User: How can an antibody grip a site where acidic side chains, which are costly to take out of water, sit among hydrophobic ones on exposed strands? The target is a bacterial DUF2283 domain-containing protein.

Target sequence: MIKFSYDQQTDIFDIKFSDEKIIESEFIEETGLVVDYDENNKIVGIEILSFSKKTAENPELKTLAS

Starting Fv: VH: EVQLVESGGGLVQPGGSLRLSCAASGFTFSDYVMHWVRQAPGKGLEWVASIDPDDGDTSYADSVKGRFTISADTSKNTAYLQMNSLRAEDTAVYYCARDLLPADRSPNRTSFLYWGQGTLVTVSS VL: DIQMTQSPSSLSASVGDRVTITCRASQSGNSGFLAWYQQKPGKAPKLLIYSIYALESGVPSRFSGSRSGTDFTLTISSLQPEDFATYYCQQSNKGRRATFGQGTKVELK

Modelled complex:
Amino acid sequence: MIKFSYDQQTDIFDIKFSDEKIIESEFIEETGLVVDYDENNKIVGIEILSFSKKTAENPELKTLAS
Amino acid sequence: EVQLVESGGGLVQPGGSLRLSCAASGFTFSDYVMHWVRQAPGKGLEWVASIDPDDGDTSYADSVKGRFTISADTSKNTAYLQMNSLRAEDTAVYYCARDLLPADRSPNRTSFLYWGQGTLVTVSS
Amino acid sequence: DIQMTQSPSSLSASVGDRVTITCRASQSGNSGFLAWYQQKPGKAPKLLIYSIYALESGVPSRFSGSRSGTDFTLTISSLQPEDFATYYCQQSNKGRRATFGQGTKVELK
């Protein structure tokens, strides 16, 4: 089940694909996203950093944080 | 309000021992990695040690490995740094710091968001 | 662990100047997580930027971070009087290990 969450203190929007433990994260410069991996190198989540700035550029993203 | 308060610094002779404490409040202590970072007088910052209070996982800088032990007591919301076999080069202000992100989000993403005021350790004969 | 070489070690600048500070990693790595800190005399460091470019809450927008290969850059677009301080970069390594650069002191010209 895909879960969305937003942390206002860090301004990070999370898209979580699984409950597996994050073992390693990677910053992807080309997209500006963080990708979270489990111990089997499967993607378990994606993070959008500085989310409030991105919603100023694309206001439809605000509905994902509510 | 997140607060970190270091204590236990002082003057100690080379080869001696000292235990630092970091009392934490304002957050769920077991959720965040705690760190010690030191700064020698007039010098830059050096990370020393980290602990995940939930599972007890630790890491150490090479300069202190085998001599220093980081620990945590979740019932007291306190992290400790036991420093043994102290050397003159260990003279520094020791800060405790809390990670920005919870421990389960930060296995390779350390950022020091909250810092204590620091406690001075002087190793001198 | 990745070593960070920070440059310059000090610089003098005037209010309004654009200031650029660079940290170079000793080797390429898969970690893109670098933070920048500001420290004033007698105070603990203050987190400015985490994960290369993300501004911490309350940090003015004149601060920005970027990366090109193994070079990480902190830029202050228009230096203000409160920005005279020492700045450190900090690389995140596996196992919750961390490495700081040597620091850059920004002084009033």

Advisor: The starting design meets the target's acids with heavy Arg105 and Arg109 and light Arg67 and Lys94, while light Phe33, Ile52 and Tyr53 gather around target Phe27. Numbering is sequential along each chain. All structures and binding outcomes here are computed, not measured.

User: What happens with heavy R105K plus light F33W?

Advisor: Predicted binding is greatly reduced. Heavy Arg105 in CDR-H3 originally forms salt bridges with target Asp14, Asp36 and Glu47, and light Phe33 in CDR-L1 rests against target Ser25, Glu26, Phe27 and Val34. The mutant cannot be placed reliably on the target, and neither replacement can be blamed alone.

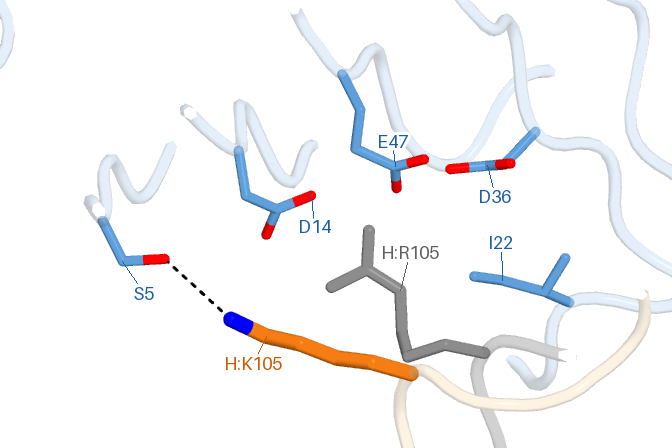
Heavy R105K, old side chain gray and new orange, with target residues including Asp14, Asp36 and Glu47 in blue. Each close-up shows one of several predicted models, with close polar atoms joined by dashes; the text goes by what most predictions agree on, which may be fewer bonds.

User: And light Y53F, in CDR-L2?

Advisor: Predicted binding is essentially unchanged. The ring still meets target Phe27, so the lost hydrogen bond to the target's Gly32 backbone seems dispensable. The starting design stays.

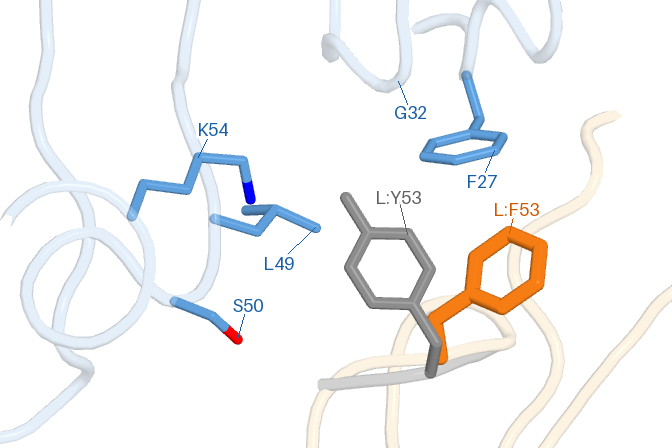
Light Y53F with target Phe27 and Gly32.

User: What about heavy R105Q?

Advisor: This mutant is expected to be a much weaker binder. Neutral glutamine cannot form arginine's salt bridges, which suggests the acidic cluster needs a positive partner, though no dependable structure emerges to confirm that.

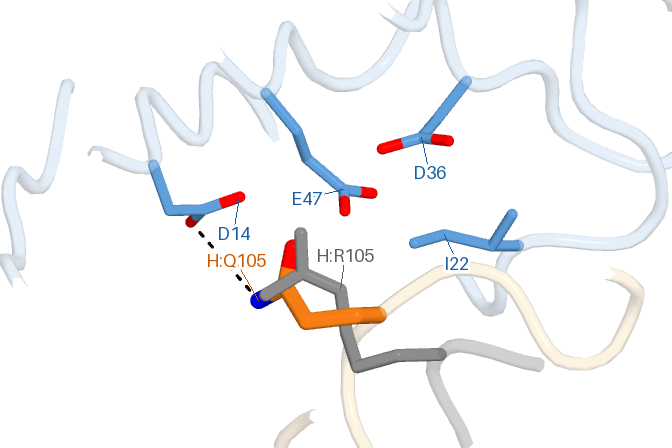
Heavy R105Q with target Asp14, Asp36 and Glu47.

User: How do heavy D104Y and R105K fare together?

Advisor: They improve predicted binding, giving the best design so far. Heavy Tyr104 lies against target Ile22, which aspartate only grazes, and heavy Lys105 pairs with target Asp14 and Glu47, though not Asp36. A neutral ring plausibly suits a hydrophobic spot among acids, but the two contributions are not separated.

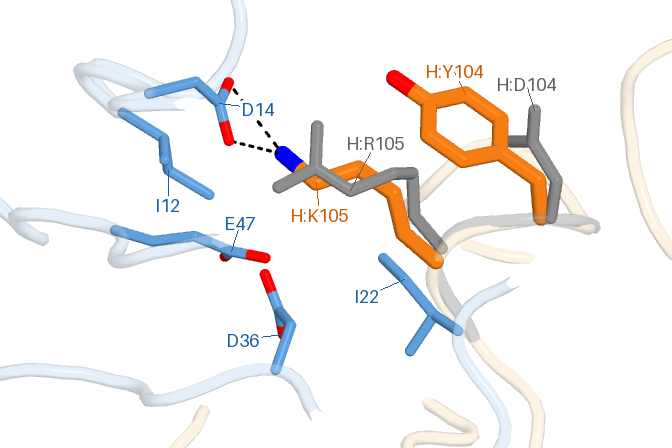
Heavy D104Y and R105K with target Asp14, Ile22 and Glu47.

User: Building on that, what does light S57H do?

Advisor: It ranks about level and is not kept. Serine has no persistent contact from this CDR-L2 position, and histidine merely brushes target Gln9.

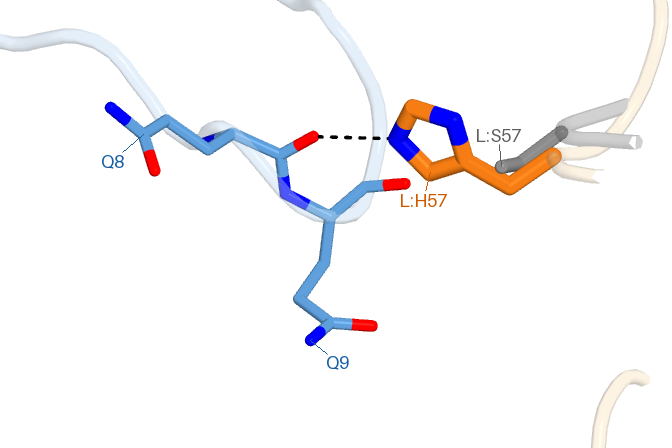
Light S57H with target Gln8 and Gln9.

User: And light F33W alone?

Advisor: The mutant is predicted to bind worse. Tryptophan loses phenylalanine's hold on target Ser25 through Phe27 and Val34, and heavy Tyr104 and Pro107 leave target Ile22. The larger ring may fit poorly in this background.

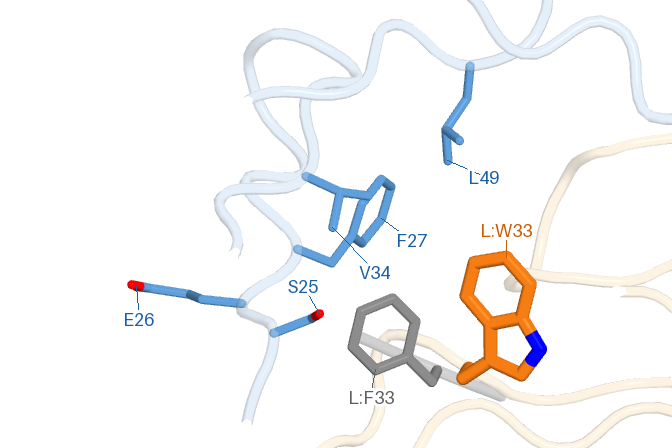
Light F33W with target Ser25, Phe27 and Val34.

User: What about light K94S, in CDR-L3?

Advisor: Predicted binding holds steady, and lysine stays. Its salt bridge to target Glu24 disappears in the mutant while light Arg67 gains one to target Glu29, so the first may be minor or compensated.

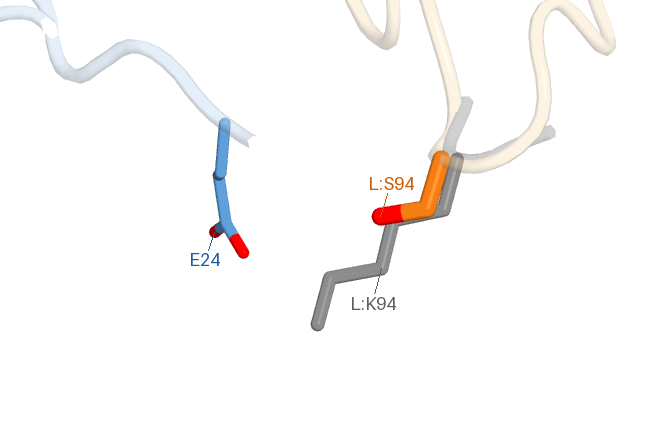
Light K94S with target Glu24.

User: And heavy N108Y, in CDR-H3?

Advisor: It ranks far lower. Tyrosine contacts target Ile23 and Glu24 but gives up asparagine's hydrogen bond to the target's Ser25 backbone, and light Lys94 loses its salt bridge. A small polar side chain seems better suited to this strand.

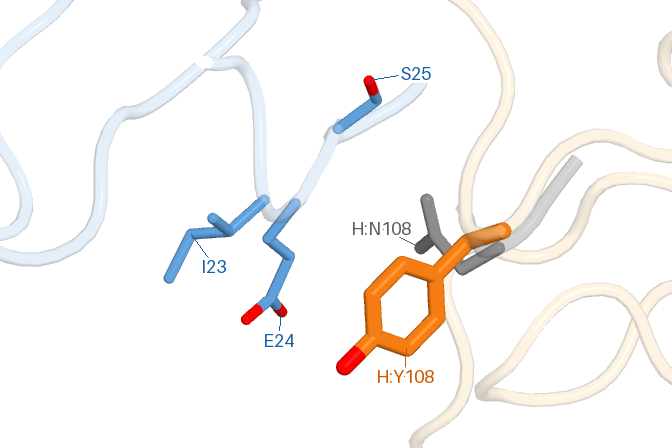
Heavy N108Y with target Ile23, Glu24 and Ser25.

User: What comes of light F33H with light I52F?

Advisor: Predicted binding falls sharply. Light His33 trades broad packing for a hydrogen bond to the target's Ser25 backbone, while light Phe52 in CDR-L2 keeps target Phe27 and adds Glu29. Lost hydrophobic cover could explain it, but either replacement may be responsible.

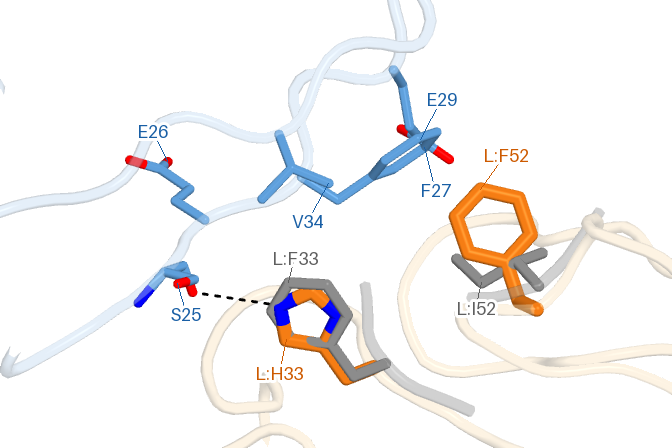
Light F33H and I52F with target Ser25, Phe27 and Glu29.

User: How about light E56L, in CDR-L2?

Advisor: It is expected to be a stronger binder and becomes the best design so far. Glutamate makes no lasting contact, whereas leucine settles against target Thr10. Light Tyr50 also gains packing on target Thr10 and Leu49, and heavy Leu113 on target Gln9. Exchanging a negative charge for a nonpolar group probably eases approach to this acidic target.

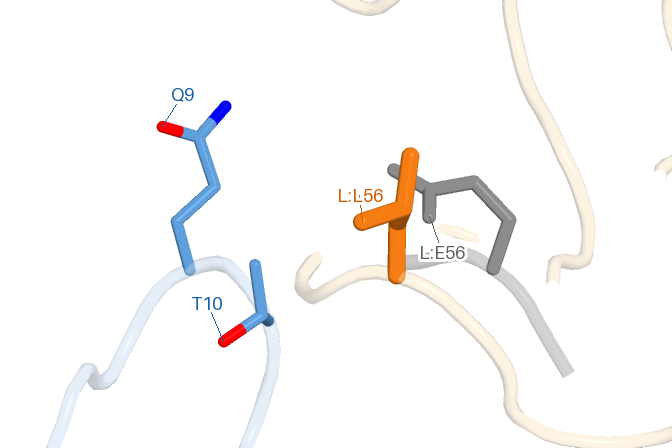
Light E56L with target Gln9 and Thr10.

User: And heavy L100R, in CDR-H3?

Advisor: This mutant is predicted to bind much worse. Both side chains touch target Thr10, so that contact does not explain it. The cost may be indirect, as light Leu56 loses target Thr10 and heavy Pro107 loses target Ile22.

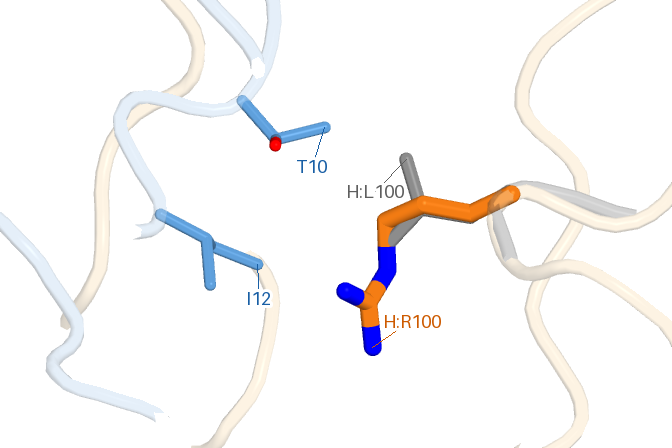
Heavy L100R with target Thr10 and Ile12.

User: What about heavy L100H with light F33W?

Advisor: The pair ranks higher, and both are carried forward. Heavy His100 keeps target Thr10, and light Trp33 keeps target Ser25, Phe27 and Val34. Elsewhere, heavy Asn108 now hydrogen-bonds to target Glu24, heavy Lys105 reaches target Ile22 and light Tyr53 meets target Glu29, while heavy Pro107 loses contacts. Tryptophan's earlier setback suggests that context matters, but neither replacement earns separate credit.

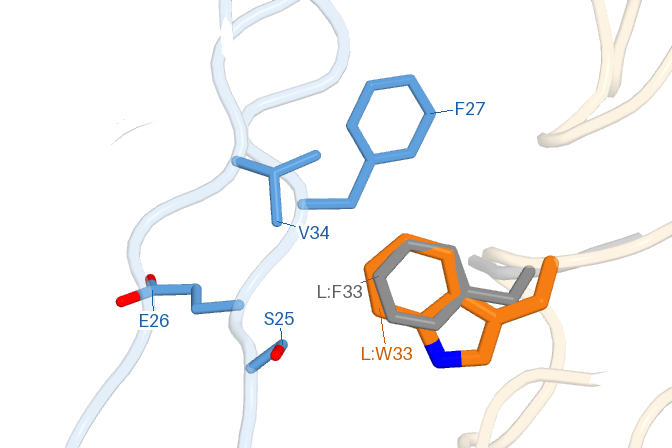
Light F33W with target Ser25, Phe27 and Val34.

User: What does light L56G do?

Advisor: Predicted binding is strongly reduced. Glycine has no side chain to lay against target Thr10; light Tyr50 also loses its packing there, and light Ser57 its hydrogen bond to target Gln8. Removing glutamate's charge thus appears insufficient without leucine's bulk, although glycine's flexibility may also hurt.

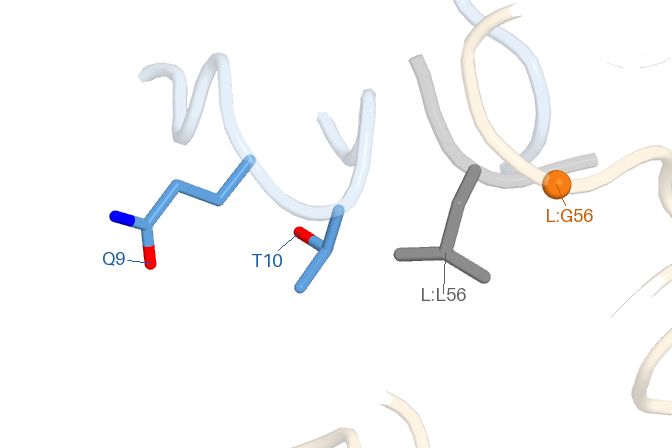
Light L56G with target Gln9 and Thr10.

User: And light Y53F combined with light S57H?

Advisor: The ranking hardly moves, so neither is adopted. Light Phe53 keeps its packing but drops hydrogen bonds to the target backbone at Glu29 and Gly32. Light His57 swaps serine's hydrogen bond to target Gln8 for packing and preserves the backbone pairing with target Gln9.

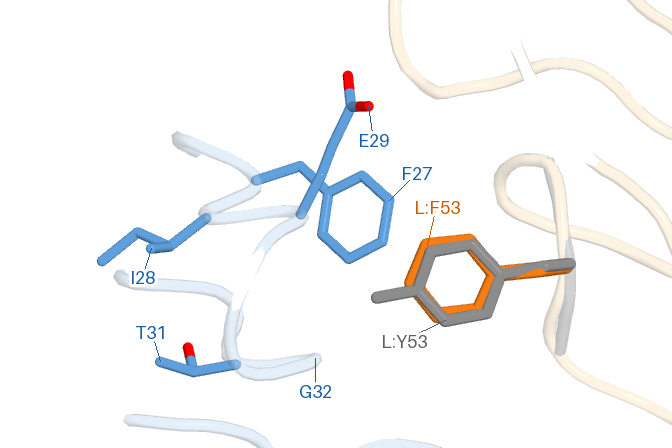
Light Y53F with target Phe27, Glu29 and Gly32.

User: How does light G32M, in CDR-L1, fare?

Advisor: A much weaker binder is expected. Glycine skims target Phe27, methionine finds no stable contact, and light Ile52 and Tyr53 each lose an interaction with target Glu29. The loop may need glycine's small size or backbone freedom.

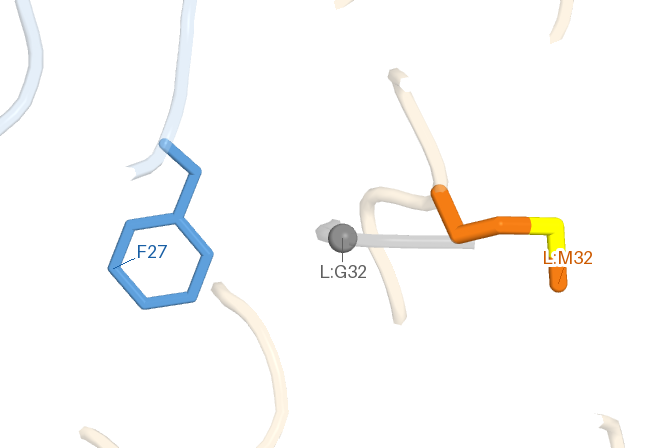
Light G32M with target Phe27.

User: What if heavy Y104D and K105R restore the starting residues?

Advisor: Predicted binding is reduced. Heavy Arg105 still pairs with target Asp14 and Glu47, but neither position now sits firmly against target Ile22. That points to hydrophobic contact as the advantage of the tyrosine and lysine pair.

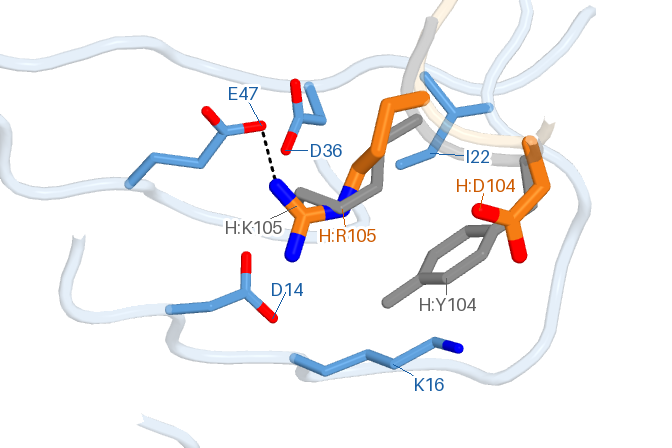
Heavy Y104D and K105R with target Asp14, Ile22 and Glu47.

User: And heavy Y114F with light Y50W?

Advisor: This mutant ranks far lower. Heavy Phe114 in CDR-H3 makes firmer contact with target Gln9. In the framework, light Trp50 keeps target Ile12 and Leu49 but loses tyrosine's packing and backbone hydrogen bond at target Thr10. That loss is a plausible cause, though it is not isolated and heavy Lys105 and Asn108 shed contacts too.

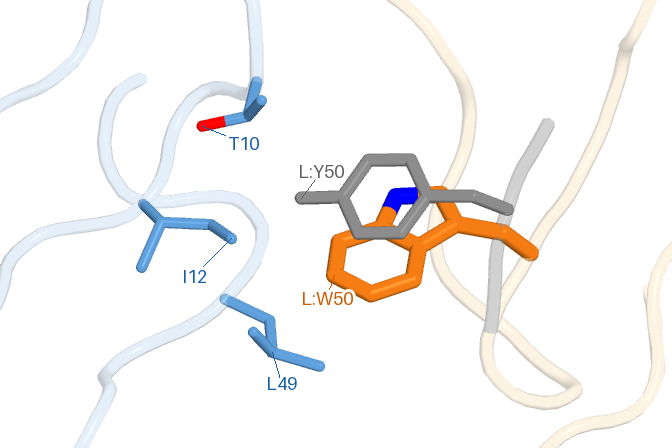
Light Y50W with target Thr10, Ile12 and Leu49.

User: What about heavy K105R with light L56E?

Advisor: It is predicted to bind far worse. Heavy Arg105 retains the salt bridges, but light Glu56 leaves target Thr10, heavy His100 and light Tyr50 lose their packing there, and heavy Tyr104 leaves target Ile22. This fits leucine's earlier benefit, although arginine may share the blame.

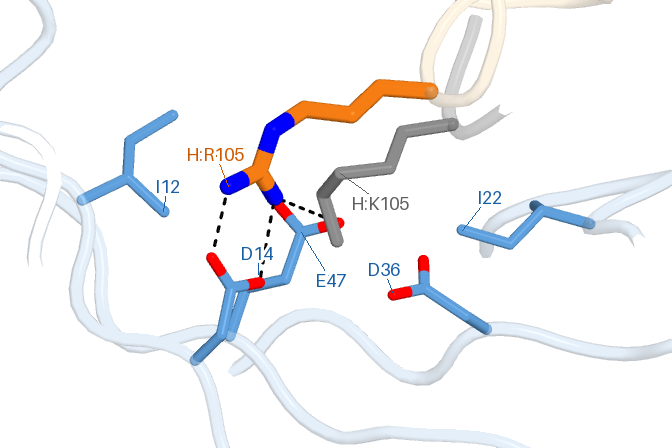
Heavy K105R with target Ile12, Asp14 and Glu47.

User: Which design is best overall?

Advisor: The one carrying heavy L100H, D104Y and R105K with light F33W and E56L. It is predicted to bind far better than the start, with a confidently modelled interface.

Final Fv: VH: EVQLVESGGGLVQPGGSLRLSCAASGFTFSDYVMHWVRQAPGKGLEWVASIDPDDGDTSYADSVKGRFTISADTSKNTAYLQMNSLRAEDTAVYYCARDHLPAYKSPNRTSFLYWGQGTLVTVSS VL: DIQMTQSPSSLSASVGDRVTITCRASQSGNSGWLAWYQQKPGKAPKLLIYSIYALLSGVPSRFSGSRSGTDFTLTISSLQPEDFATYYCQQSNKGRRATFGQGTKVELK

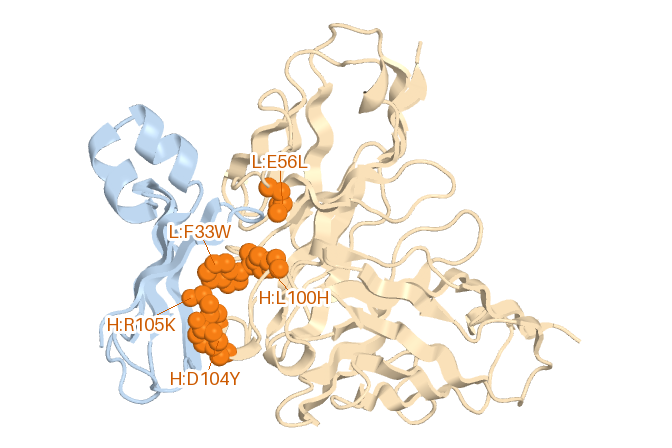
The final complex, target pale blue and binder pale orange, with side chains that differ from the start as orange spheres.

User: So what does this target want from a binder?

Advisor: The predictions favor positive charge placed at the acidic cluster: heavy Lys105 against target Asp14 and Glu47, and heavy Arg109 against target Asp36 and Glu47. Alongside, they favor an aromatic ring at heavy 104 over target Ile22 and a small hydrogen-bonding residue at heavy 108.

Around target Thr10, they favor nonpolar light Leu56, the ring and hydroxyl of light Tyr50, and histidine or leucine at heavy 100. Target Phe27 is covered by light Ile52 and aromatics at light 33 and 53. The hydroxyl at light 53 appears optional, and tryptophan at light 33 depends on its surroundings.

They disfavor glutamine at heavy 105, arginine at heavy 100, bulky replacements at heavy 108 or light 32, and glutamate or glycine at light 56.